# Side Chains at a Minibinder Interface

The target is the DUF4258 domain-containing protein from Thiothrix.

Target sequence: MISKRFNKPVVLTYHAAEQMAERQIDEETLADLIESGDVKYKDEQHLWIYKSYPVRQDNMICAAAIERNNLIIKTVMINWELSDEH

Starting binder sequence: SDYYQLSPAEDAVMEAVEPSGNPEEAIEALRRLLRREEDPEVRAAGIFWLKMFEEMLRELEAEQNQ

All structures and binding outcomes here are computed, not measured.

## The binder's two ends and helix 2

Problem: Does Glu63Leu, in the binder's helix 3, cost any binding?

Solution: No, predicted binding holds about level. Glutamate hydrogen-bonds to target Tyr50, whereas leucine lies against it. Elsewhere, binder Gly21 gains a backbone hydrogen bond while Met56 and Leu60 lose some packing, so the changes may cancel. The starting design remains the parent sequence.

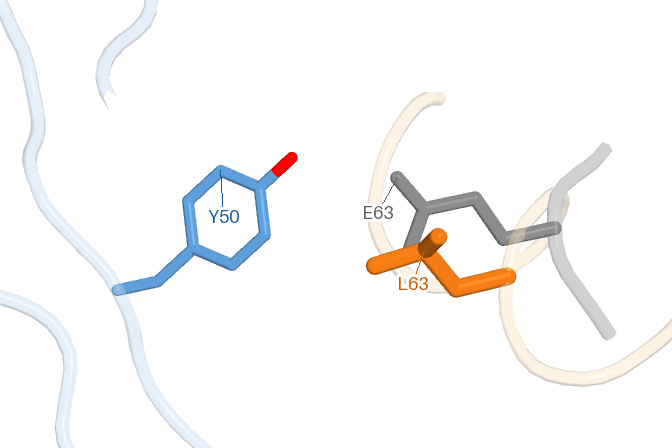
Glu63Leu, with the old side chain in gray, the new one in orange and target Tyr50 in blue. These views use one predicted model apiece and draw its polar contacts as dashes; the discussion ignores those that don't recur across predictions.

Problem: What does Tyr3Asp, in the binder's N-terminal loop, do to predicted binding?

Solution: Decline. Tyrosine rests against target Leu12, Thr13, Tyr14 and Ala17, a patch that a short, charged aspartate probably cannot cover. The variant cannot be placed reliably and is dropped.

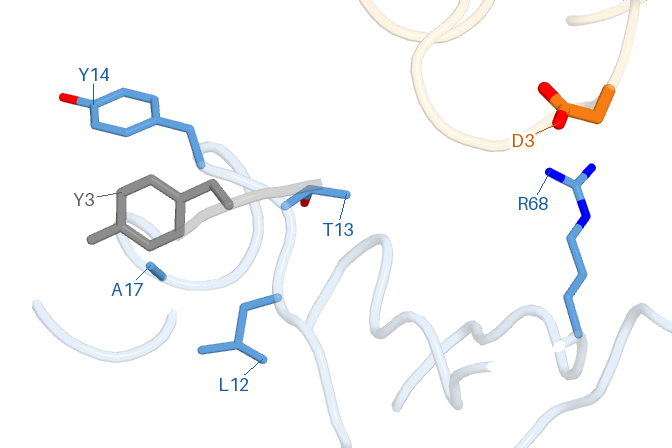
Tyr3Asp, overlaid on the parent's pose, with target Leu12, Thr13, Tyr14 and Ala17.

Problem: Verdict on Pro23Trp, in helix 2?

Solution: Highly beneficial to predicted binding. Proline reaches only target Trp80, while tryptophan also meets Trp48, Cys62 and Met77. Its broad ring likely buries this hydrophobic surface well enough to outweigh some lost packing by binder Met56 and Leu60. This variant becomes the parent sequence.

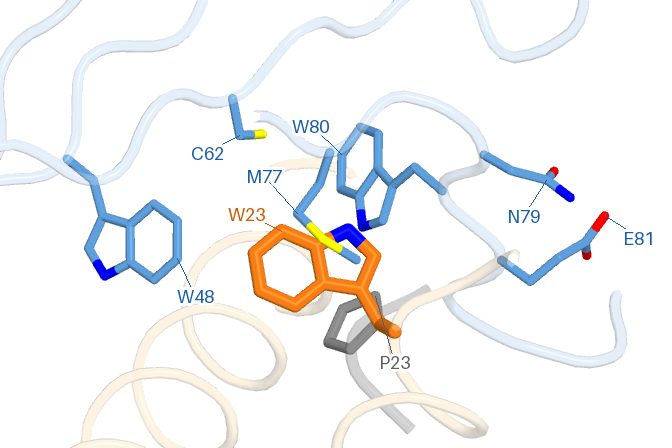
Pro23Trp among target Trp48, Cys62, Met77 and Trp80.

Problem: With Tyr4Asp in its N-terminal loop, would the binder hold the target more firmly?

Solution: No, it is predicted to hold far less firmly, so Tyr4 stays. Aspartate keeps the backbone hydrogen bond to target Leu12 and adds one to Tyr14, but loses tyrosine's contact with Thr13 and hydrogen bond to Arg68. Binder contacts with target His15 and Trp80 also lapse elsewhere. Extra backbone pairing apparently cannot compensate.

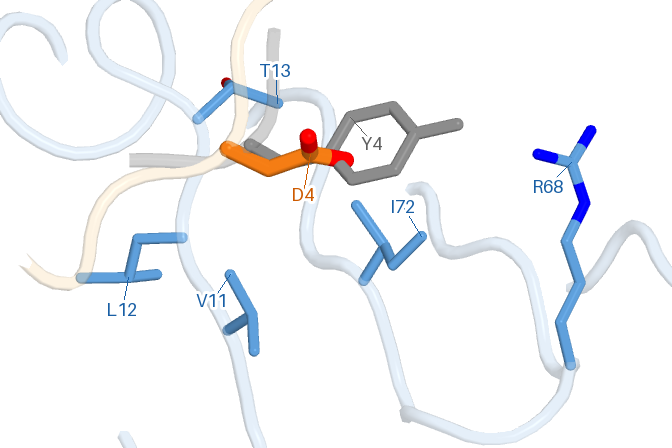
Tyr4Asp beside target Leu12, Thr13, Arg68 and Ile72.

Problem: How does Leu6Lys, in the same loop, affect the thermodynamic favourability of binding?

Solution: Computed favourability drops sharply, and Leu6 stays. Leucine sits against target Thr13 and Lys74. The variant has no dependable pose, perhaps because it brings another positive charge close to Lys74.

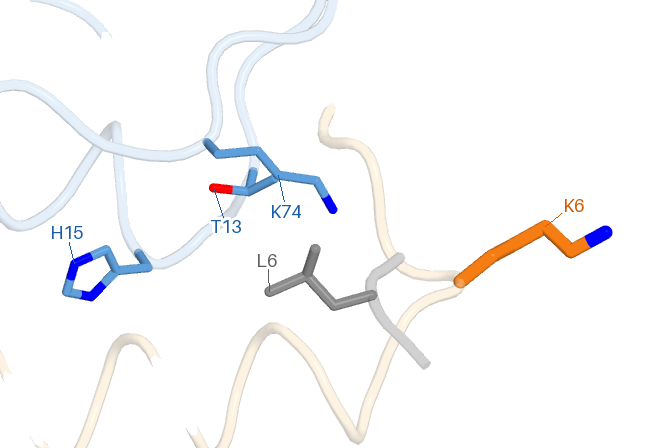
Leu6Lys near target Thr13, His15 and Lys74.

## Helices 2 and 3 and the target's strands

Problem: Does Leu60Lys, in helix 3, cost any binding?

Solution: Yes, much predicted binding is lost, and the mutation is discarded. Leucine nestles among target Tyr50, Trp80 and Leu82, where burying a charge would likely be costly. With lysine, the binder's placement is uncertain.

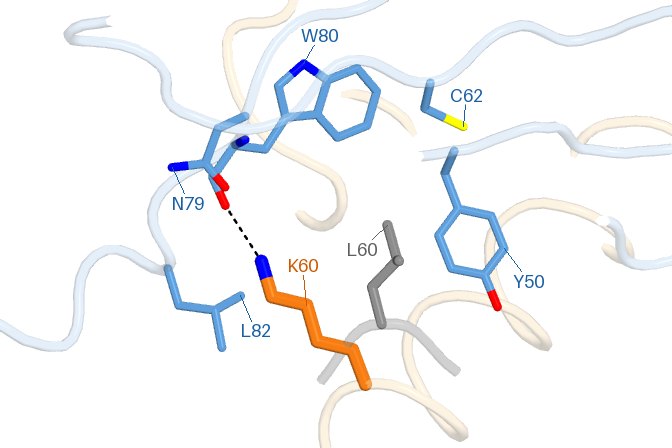
Leu60Lys with target Tyr50, Trp80 and Leu82.

Problem: With binder Trp23 now present, what word describes the predicted effect of Glu63Leu?

Solution: Improvement. Leucine again trades a hydrogen bond to target Tyr50 for nonpolar contact. This time binder Met52 gains a backbone hydrogen bond to target Trp48, while binder Leu60 leaves Tyr50. Only Trp23 distinguishes the two backgrounds, so it may change how helix 3 settles. Leu63 joins the parent sequence.

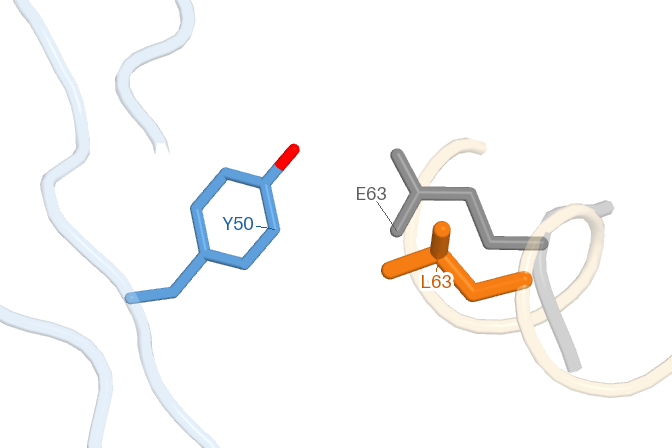
Glu63Leu beside target Tyr50.

Problem: Verdict on Glu24Arg, in helix 2?

Solution: Strongly detrimental to modelled binding, so Glu24 stays. Neither residue touches the target consistently, and the contacts leave this result unexplained.

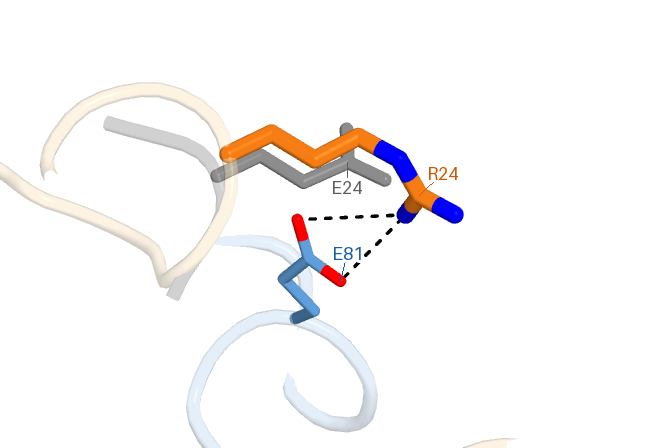
Glu24Arg with target Glu81.

Problem: Would Met56Gln, in helix 3, give a firmer grip?

Solution: No, the expected grip is much weaker, and Met56 is retained. Methionine lies against target Trp48 and Tyr50. Glutamine is similar in length, but its polar amide probably suits these rings poorly; no reliable pose emerges.

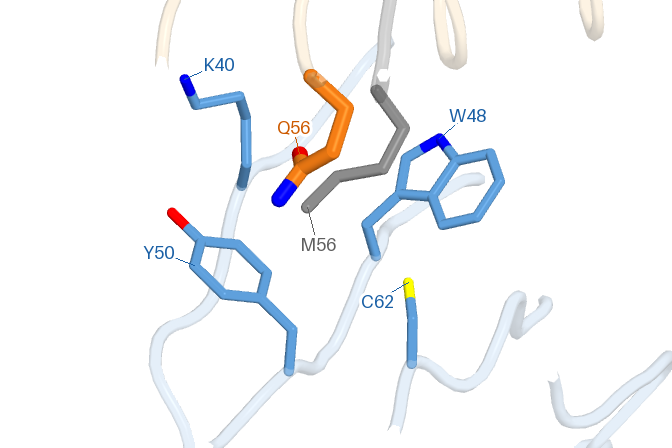
Met56Gln near target Trp48 and Tyr50.

Problem: What happens to the favourability of binding with Phe48His, also in helix 3?

Solution: It falls steeply in the prediction. Phenylalanine contacts target Lys42 and His46, whereas histidine only grazes His46, which also loses its contact with binder Met52. A smaller, more polar ring seems insufficient, and Phe48 stays.

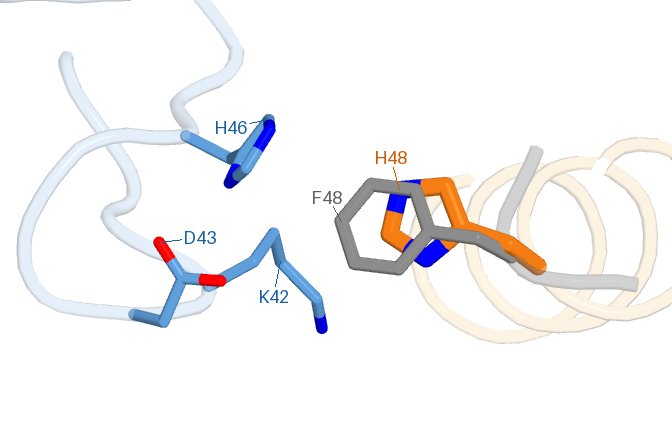
Phe48His beside target Lys42, Asp43 and His46.

Problem: Is there a binding cost to Trp23Val?

Solution: Yes, a large predicted one. Of target Trp48, Cys62, Met77 and Trp80, valine reaches only Met77, and binder Met56 shifts from target Tyr50 to Cys62. Like proline, valine is nonpolar but apparently too small to span the patch. Trp23 remains.

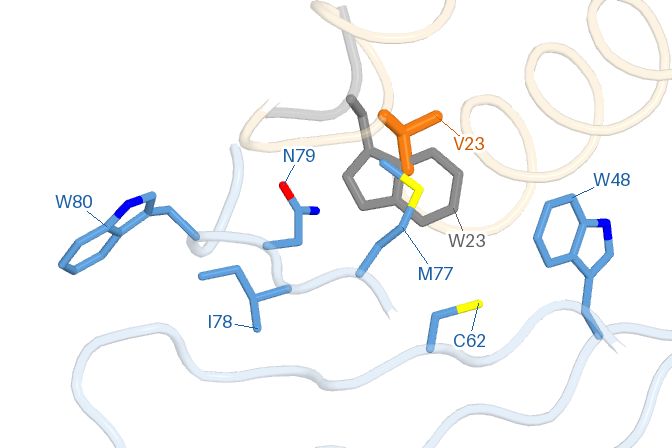
Trp23Val among target Trp48, Cys62, Met77 and Trp80.

Problem: Sum up the predicted consequence of Met52Gln, in helix 3.

Solution: Decline, and a steep one. Methionine fits against target Lys42, His46, Leu47 and Trp48, where an amide would probably shed water without finding good partners. The variant's pose is uncertain, and Met52 is kept.

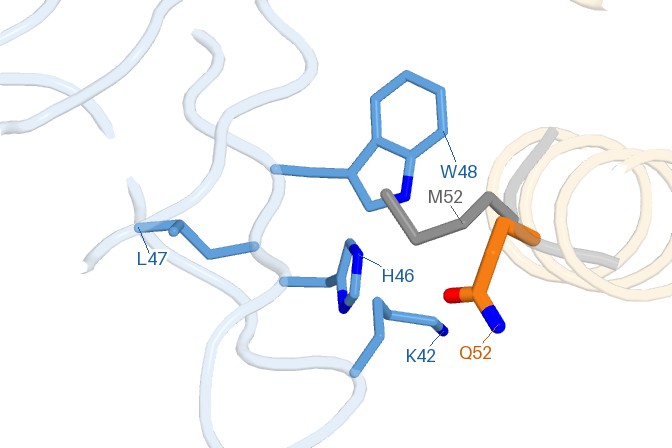
Met52Gln with target Lys42, His46, Leu47 and Trp48.

Problem: Verdict on Leu60Ile?

Solution: Very detrimental to computed binding, and it is set aside. Leucine now presses against target Cys62 and Trp80; isoleucine merely brushes target Met60, Cys62, Asn79 and Leu82. Since both are hydrophobic and equal in size, branching next to the backbone likely spoils the fit.

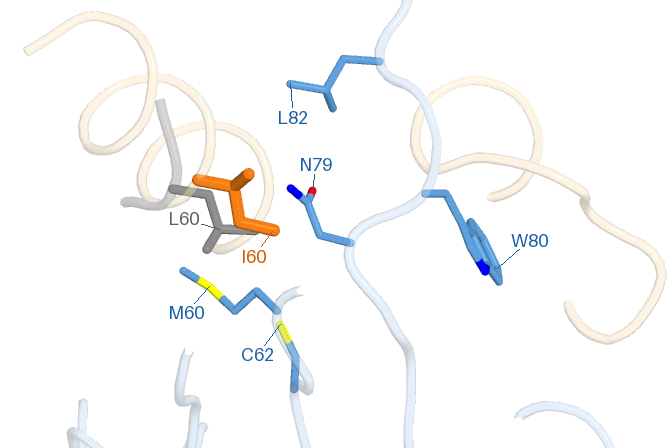
Leu60Ile near target Met60, Cys62, Trp80 and Leu82.

Problem: Would the binder hold on more firmly with Leu60Thr?

Solution: No, far less firmly by prediction, so leucine stays. Threonine branches like isoleucine but is smaller and polar, probably a poor match for target Cys62 and Trp80. The variant has no well-defined placement.

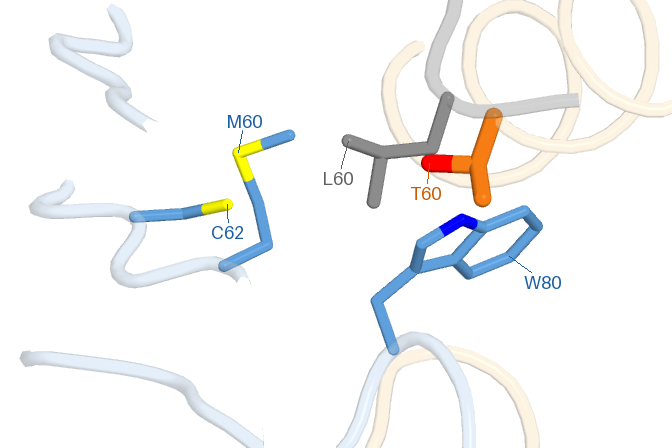
Leu60Thr, overlaid on the parent's pose, with target Met60, Cys62 and Trp80.

## The N-terminal loop and helix 3

Problem: How does Asp2Pro, in the N-terminal loop, affect the thermodynamic favourability of binding?

Solution: Predicted favourability goes up, and Pro2 enters the parent sequence. Aspartate skims target Val11, and proline skims Val11 and Leu12. Such faint contacts explain little, though proline may stiffen the loop in a useful shape.

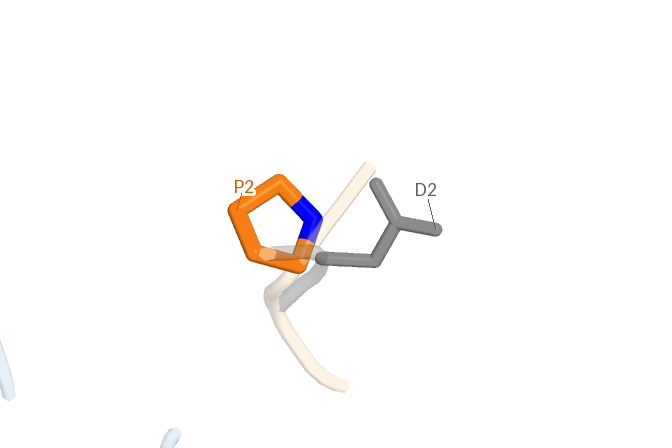
Asp2Pro, with no target residue close enough to be drawn.

Problem: Does Leu60Asn, in helix 3, cost anything?

Solution: Yes, predicted binding suffers heavily, and Leu60 is kept. No trustworthy pose replaces leucine's packing against target Cys62 and Trp80. Asparagine branches where leucine does but is polar, which, alongside the other substitutions, suggests that both shape and hydrophobicity matter.

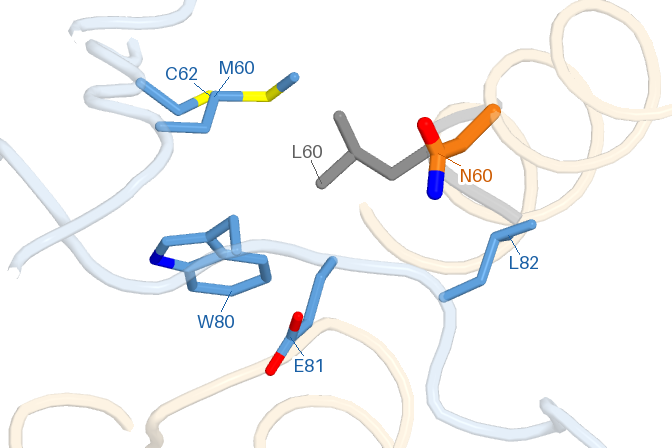
Leu60Asn near target Met60, Cys62 and Trp80.

Problem: What is the predicted binding effect of Glu59Tyr, in helix 3?

Solution: Negligible. Both residues lean on target Lys40, but tyrosine exchanges the salt bridge there for packing and a hydrogen bond with Tyr50. Binder Glu18 and Leu60 also lose contacts with target Gln19 and Cys62, respectively. Gains and losses seem to balance, and Glu59 stays.

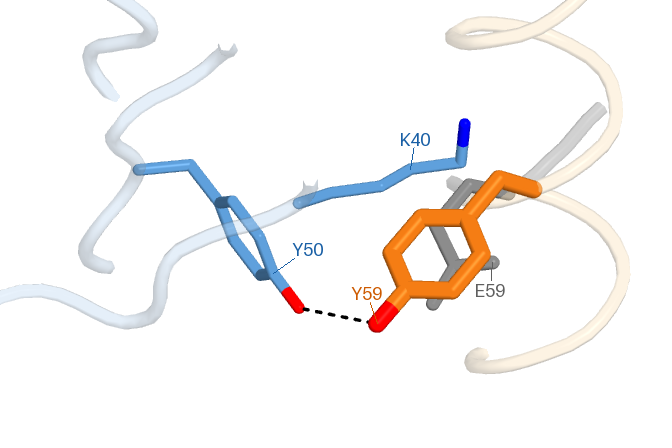
Glu59Tyr with target Lys40 and Tyr50.

Problem: Verdict on Tyr4Val, in the N-terminal loop?

Solution: Severely detrimental to predicted binding, so Tyr4 remains. Valine keeps the backbone bond to target Leu12 and touches Val11 and Thr13, but misses Ile72 and Arg68. Binder Tyr3 and Leu60 also lose some packing. As with aspartate, tyrosine's reach and hydroxyl appear to be what is missing.

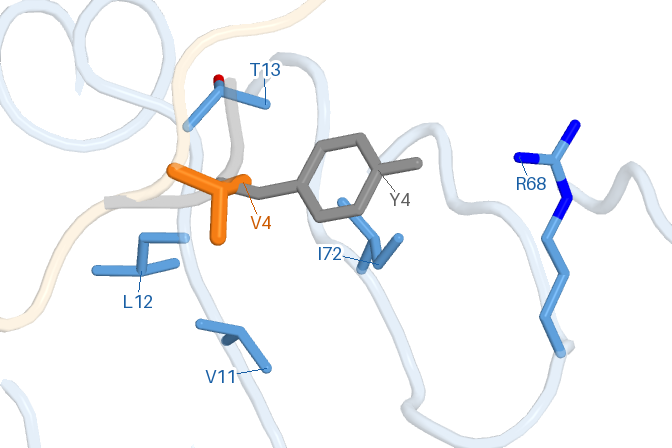
Tyr4Val beside target Val11, Leu12, Thr13, Arg68 and Ile72.

## The whole interface

The best design carries Asp2Pro, Pro23Trp and Glu63Leu, and is predicted to bind far better than the start.

Final sequence: SPYYQLSPAEDAVMEAVEPSGNWEEAIEALRRLLRREEDPEVRAAGIFWLKMFEEMLRELEALQNQ

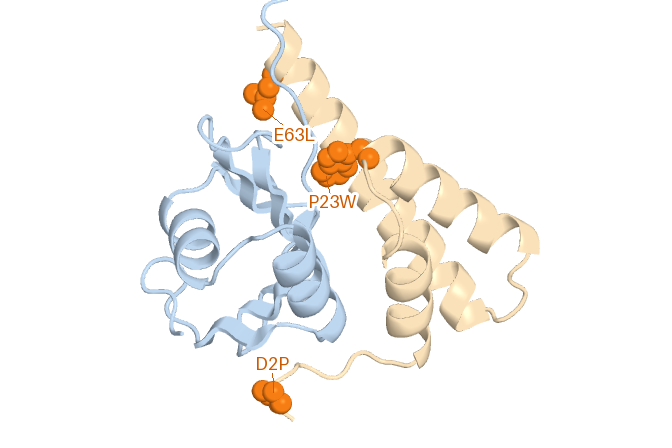
The final complex, with the target pale blue, the binder pale orange and the side chains that differ from the start as orange spheres.

The predictions favor a large aromatic at binder position 23, spanning target Trp48, Cys62 and Met77. Along helix 3, they favor hydrophobic Phe48, Met52, Met56 and Leu60, plus Leu63 once Trp23 is present.

In the binder's N-terminal loop, they favor Pro2, Tyr3 against target residues 12 to 14, Tyr4 reaching target Arg68, and Leu6 beside target Lys74. Binder position 59 accepts glutamate or tyrosine.

They disfavor charged or more polar replacements at the nonpolar contacts, small side chains at binder positions 4 and 23, arginine at 24, and even so close a substitute as isoleucine at 60.